# Shaping a minibinder for a tetratricopeptide repeat protein

A lone histidine, the only aromatic residue in the site, sits where a glycine-rich loop meets a helix bearing threonines, aliphatic side chains and arginines. This surface belongs to a tetratricopeptide repeat protein from Actinomycetes, and the sequence shown may be one domain of it.

Target: MLGGDHPGTLITRGNLAAGRGRAGDAAGAVAAYEETLADYERVLGSDHPDTLTIRRNLAAWRERLAGA

The binder has 79 residues and three helices, with a loop joining the second and third.

Starting design: SPEEEREFIRSQEEALREQREIVRQIQRSKDPSERARLLLKLFEVVRKSNEVVLRTGFGKPIEPDPEEMKKQIDELIAQ

A model of the two together, with the target as the first chain:
């Protein structure tokens, strides 16, 4: 219900996504990064450095998932 | 190690639950001083969570931007 749209919760959500990917759940990582990216774009804007970092991480996990 | 990965995930899940609860408390509070105190508490939880990420090296974490976090606090307090 209440989204995690405060910048602090967005950071932890990204860290969790990375951890899930490292634990072998690349699809889970991609899904979590997609949700996180949408919130980053809404809260901070598409050009914000943190938003760009999320976009890069998402792309990396998408490549890992596609290569699997 | 799989055990370290599971502990990392648990630590981040716990931190996320705590952060969301603090955000809910901020949203319900009408006292500016209480809101400011809760925001500082939120920063501390985030900082501790990020220290775990940096220490373990799991993934490429997003580093907190102190200026952006201060801006968000100032905006919440101004409301």

All structures here are modeled, so every effect on binding is a prediction rather than a measurement. Mutations are always in the binder, and each trial is made on the running best and compared with it.

## 1. What does F58L do in the binder's loop?

The predicted effect is positive, and F58L is carried forward. Phenylalanine rests against target R22, whereas with leucine a backbone hydrogen bond forms to that arginine. Binder Q12 also gains a hydrogen bond to target N15, though some contacts elsewhere lapse. The smaller side chain may let the loop settle more comfortably.

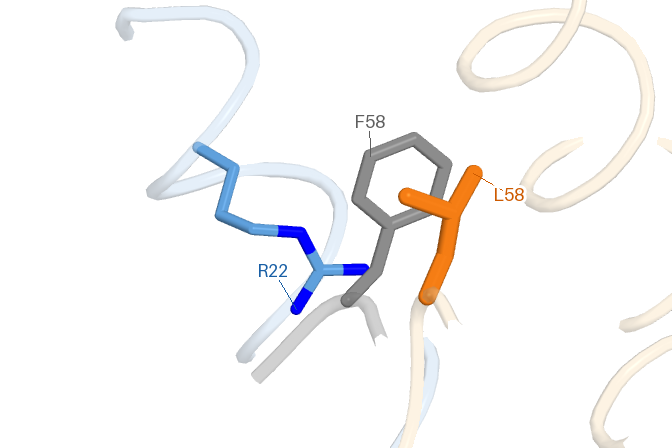
F58L beside target R22, with the old side chain gray, the new one orange and the target blue. Only one of the repeated predictions is pictured each time, with dashes for its possible hydrogen bonds; the text counts only contacts that most of the models share.

## 2. How does E5R, a charge reversal in helix 1, fare?

This design is predicted to bind more weakly, so E5 stays. Glutamate forms a salt bridge with target R22, while arginine hydrogen-bonds to that residue's backbone instead. The new bond probably cannot make up for the lost attraction between opposite charges.

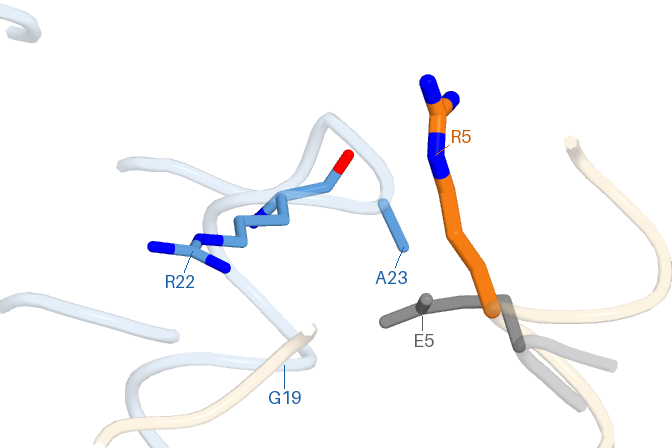
E5R with target G19, R22 and A23.

## 3. What follows from L16E in the middle of helix 1?

Predicted affinity decreases sharply, and the mutation is dropped. The binder's leucine lies against target T9, R13 and L16. With glutamate the binder cannot be placed reliably, so the new contacts are unknown. Despite the nearby arginine, this patch seems to call for a nonpolar partner.

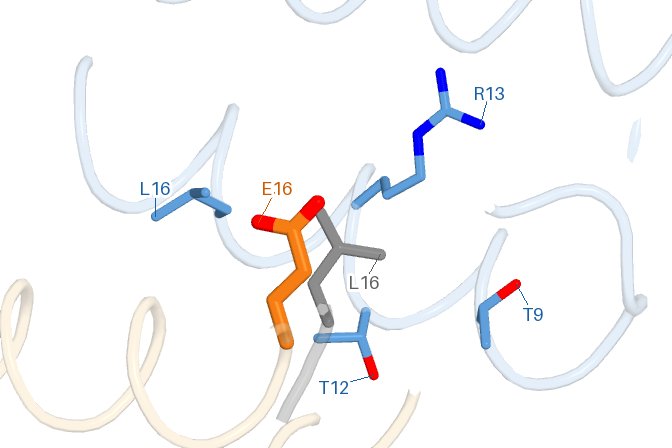
L16E with target T9, T12, R13 and L16.

## 4. Does V46I in helix 2 make a difference?

It is favored by the calculation and joins the running best. Valine has no consistent contact with the target, and isoleucine only grazes target H6. Binder L58 also comes to rest against target R22. The extra carbon may adjust the fit indirectly, since its own contact explains little.

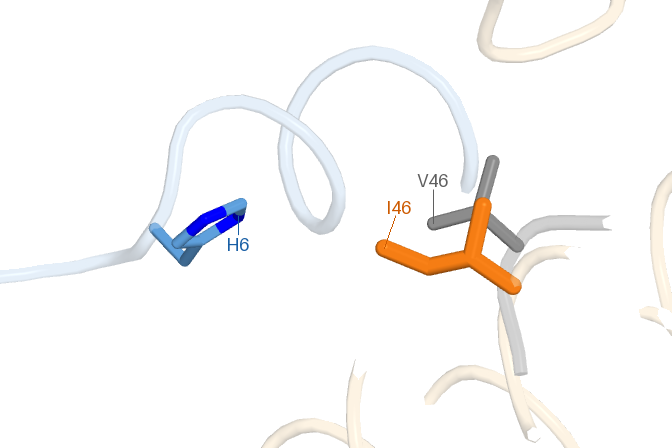
V46I near target H6.

## 5. What happens when L58Q puts an amide in the loop?

The binder is predicted to bind far worse, and L58 is retained. Glutamine still lies against target R22 and hydrogen-bonds to it, but the earlier backbone bond is gone. Nearby, binder K60 loses its contact with target I11 and its backbone bond to target N15. A polar residue here may unsettle the loop, outweighing contacts gained elsewhere.

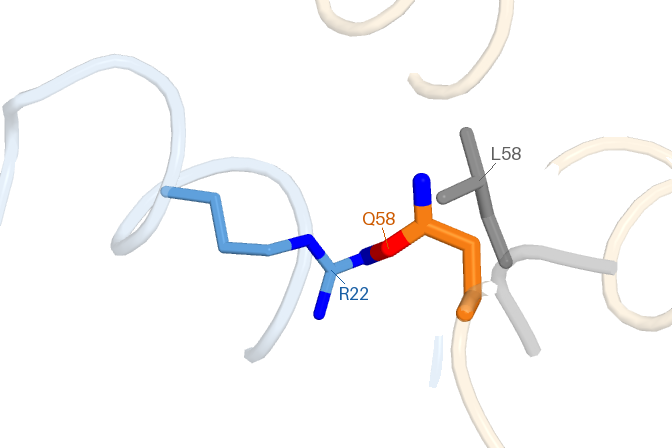
L58Q beside target R22.

## 6. How does A15S+Q27K+K41R+E63D compare?

Predicted affinity increases, and all four mutations are kept. In helix 1, serine brushes target T12 as alanine does, and lysine preserves glutamine's hydrogen bond to the backbone of target G3. Binder positions 41, in helix 2, and 63, in the loop, have no lasting target contact before or after. In helix 3, binder I73 and L76 now meet target H6. That may explain the gain, but no single mutation can be credited.

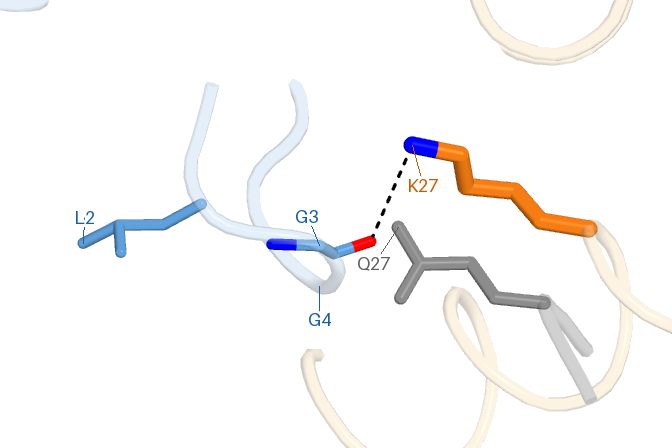
Q27K with target L2, G3 and G4.

## 7. What comes of adding a loop side chain with G59L?

The predicted effect is strongly negative, so G59 remains. Glycine just skims target N15, while leucine presses against target N15, A18 and R22. The binder shifts, and its Q12 loses a hydrogen bond to target N15, as does its Q19 to target H6 and the T9 backbone. The added bulk plausibly pushes helix 1 out of register.

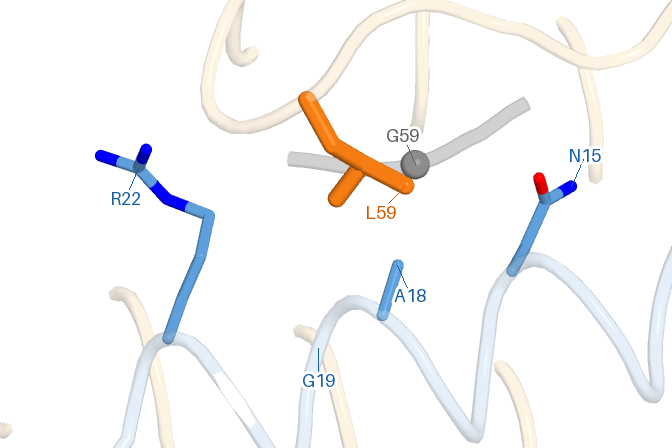
G59L with target N15, A18, G19 and R22, the old binder overlaid on the new pose.

## 8. What does shortening an acid with E5D do?

It is disfavored by the calculation and set aside. Both acids form a salt bridge from helix 1 to target R22, but aspartate touches target A23 where glutamate touches target G19. With the charge unchanged, the result suggests that reach matters too.

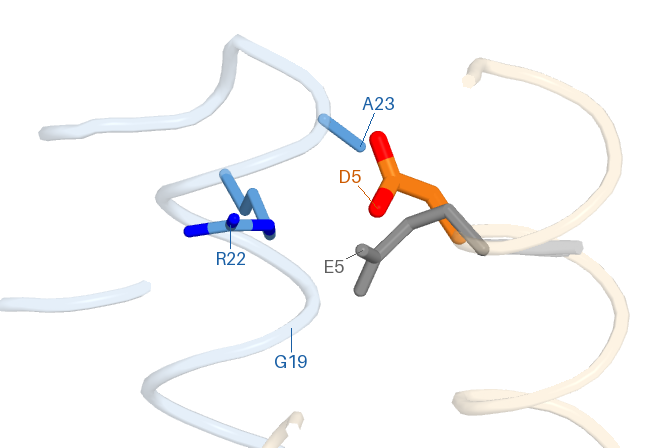
E5D with target G19, R22 and A23.

## 9. How does the design respond to K60N in the loop?

It is predicted to bind much more weakly, and K60 stays. Lysine lies along target I11 and forms a salt bridge with target D50. Asparagine gives up both, keeping the backbone bond to target N15 and adding a hydrogen bond to target Y33. The binder moves, and its E5 no longer pairs with target R22. Lysine's length and charge probably help fix the binder's position.

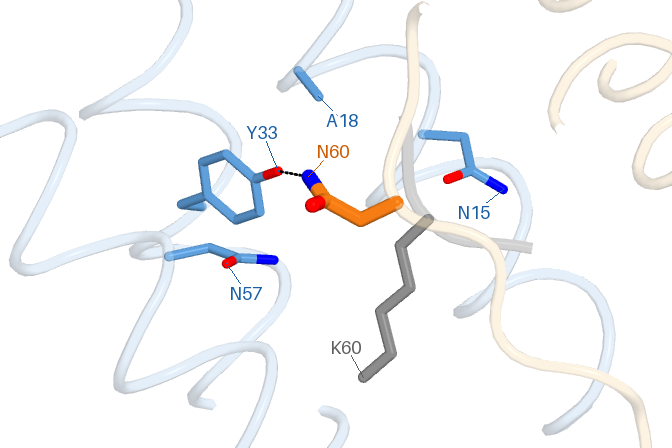
K60N with target N15, A18, Y33 and N57, the old binder overlaid on the new pose.

## 10. What is the effect of L16Q in helix 1?

Predicted affinity decreases steeply, leaving the running best unchanged. Leucine contacts target T9 and R13, whereas glutamine meets target L16 instead. Because glutamine is neutral, charge alone is unlikely to explain the earlier L16E result; both mutations remove hydrophobic surface.

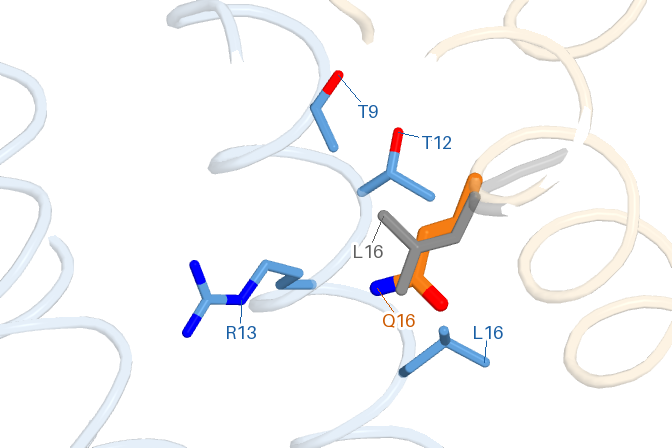
L16Q with target T9, T12, R13 and L16.

## 11. Where does F8H+V23F+K27S+L58Y lead?

The combination is strongly disfavored by the calculation and is not kept. In helix 1, histidine only brushes target N15 and G19, replacing phenylalanine's firmer contact with N15. Binder F23 spreads over target H6, G8 and T9, where valine meets G4 and H6, and binder S27 lacks lysine's bond to target G3.

In the loop, tyrosine touches target R22 without the backbone bond. Binder E5 also loses its salt bridge, and binder Q19 loses hydrogen bonds. These polar losses may be responsible, but the blame cannot be divided among the mutations.

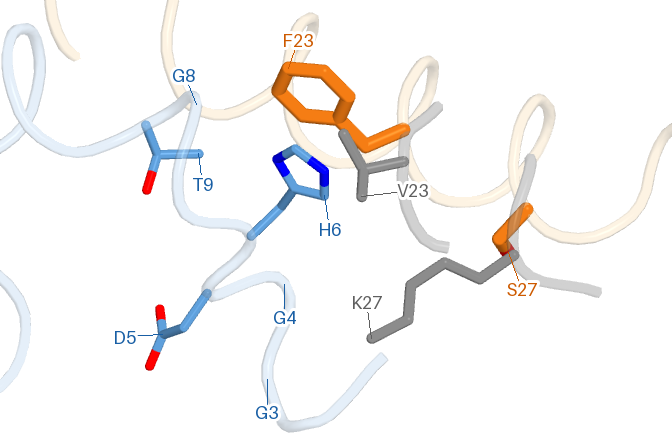
V23F+K27S with target G3, G4, D5, H6, G8 and T9.

## 12. What about E13Q+R20K+K27Q+L58W?

This variant is predicted to bind far worse and is discarded. In the running best, helix 1 residues E13 and R20 form salt bridges with target R20 and D5, respectively. Binder K27 bonds to target G3, and loop residue L58 to target R22. The variant has no trustworthy placement, so lost charges and tryptophan's bulk are only possible causes.

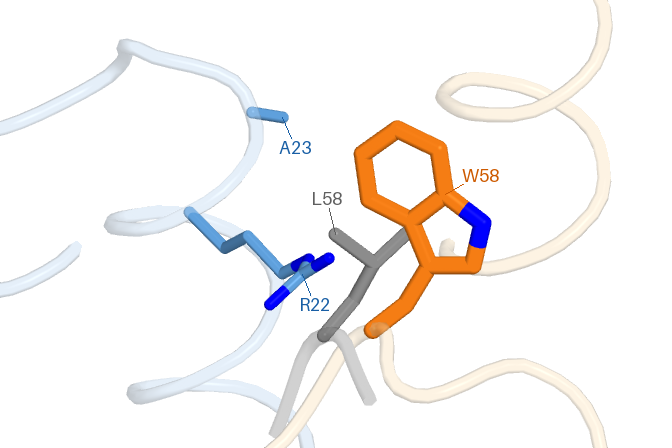
L58W with target R22 and A23, the old binder overlaid on the new pose.

## 13. Does F43I in helix 2 matter?

The design is predicted to bind more tightly and becomes the running best. Neither phenylalanine nor isoleucine stays in touch with the target, so the contacts do not explain the gain. A change in the binder's internal packing is one possibility.

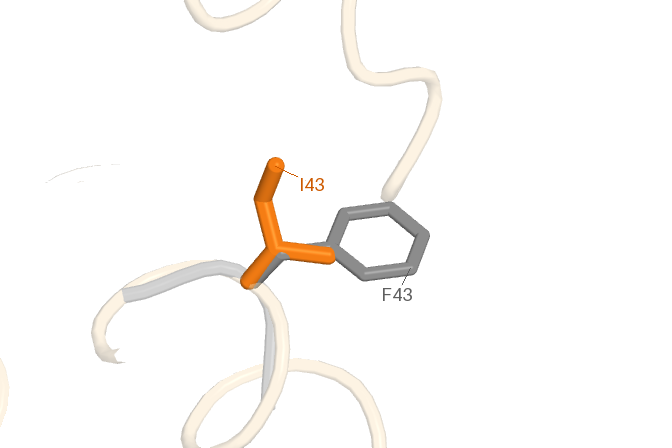
F43I, with no target residue near enough to draw.

## 14. How does E5Y+Q19Y+V23S+P61F turn out?

The predicted effect is large and negative, and none of the four is kept. In helix 1, Y5 touches target R22 and A23 but cannot form glutamate's salt bridge. Binder Y19 retains glutamine's hydrogen bond to target H6 but not the one to T12, and binder S23 loses valine's contact with target G4 and H6. Loop position 61 grazes target I11 either way. Several losses along helix 1 may add up, though none is tested alone.

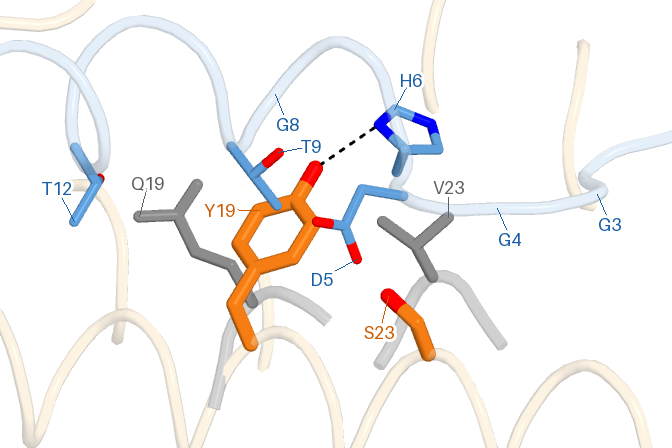
Q19Y+V23S with target G3, G4, D5, H6, G8, T9 and T12.

## 15. What does I62M do in the loop?

Predicted affinity is essentially unchanged, and the running best keeps I62. Both side chains lie against target G8 and I11, and the variant adds a contact between binder L42 and target H6. Either hydrophobic shape appears adequate for this patch.

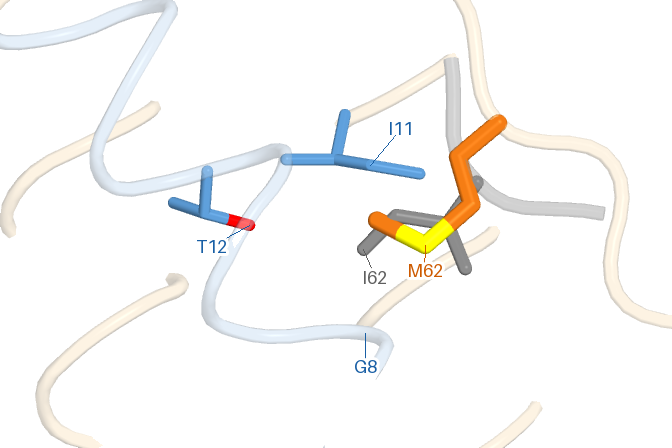
I62M with target G8, I11 and T12.

## 16. What happens when L16F puts a ring in helix 1?

The binder is predicted to bind much more weakly, so leucine stays. Phenylalanine still meets target T9 and R13 but no longer target L16. A turn away, binder R20 loses its contact with target G4 and its salt bridge to D5, although it also leaves the like charge of target R13. Together with L16E and L16Q, this suggests that the position needs leucine's shape as well as its hydrophobicity.

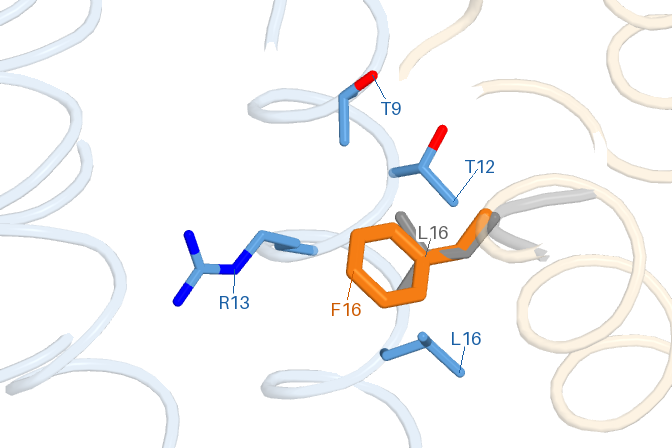
L16F with target T9, T12, R13 and L16.

## Which design is the overall best?

The design from trial 13, carrying A15S+Q27K+K41R+F43I+V46I+F58L+E63D, is predicted to bind far better than the start, and its interface is modeled with confidence.

Final design: SPEEEREFIRSQEESLREQREIVRQIKRSKDPSERARLLLRLIEVIRKSNEVVLRTGLGKPIDPDPEEMKKQIDELIAQ

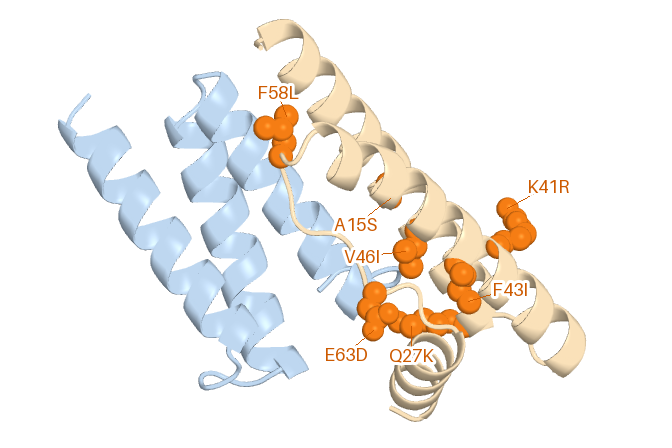
The final complex, with the target pale blue, the binder pale orange and side chains that differ from the start as orange spheres.

## What does this target want from a binder?

The predictions favor an interface carried by helix 1 and the loop after helix 2. Helix 1 does best with leucine at 16, against target T9, R13 and L16, and with glutamate at 5, paired with target R22. Binder Q12 hydrogen-bonds to target N15, binder Q19 to target H6 and T12, and binder E13 and R20 supply salt bridges. Binder V23, with M69, I73 and L76 from helix 3, gives target H6 nonpolar neighbors. These supporting roles appear in the models but are not isolated by single mutations.

In the binder's loop, the predictions favor leucine at 58, glycine at 59 and lysine at 60, which reaches target D50, while 62 accepts isoleucine or methionine. They also favor isoleucine at binder positions 43 and 46, despite little or no direct contact.

The calculation disfavors the polar and aromatic replacements tried at binder positions 16 and 58, added bulk at 59, a short neutral side chain at 60, and a shorter acid or a positive charge at 5. New contacts that come at the cost of existing hydrogen bonds and salt bridges tend to go with weaker predicted binding.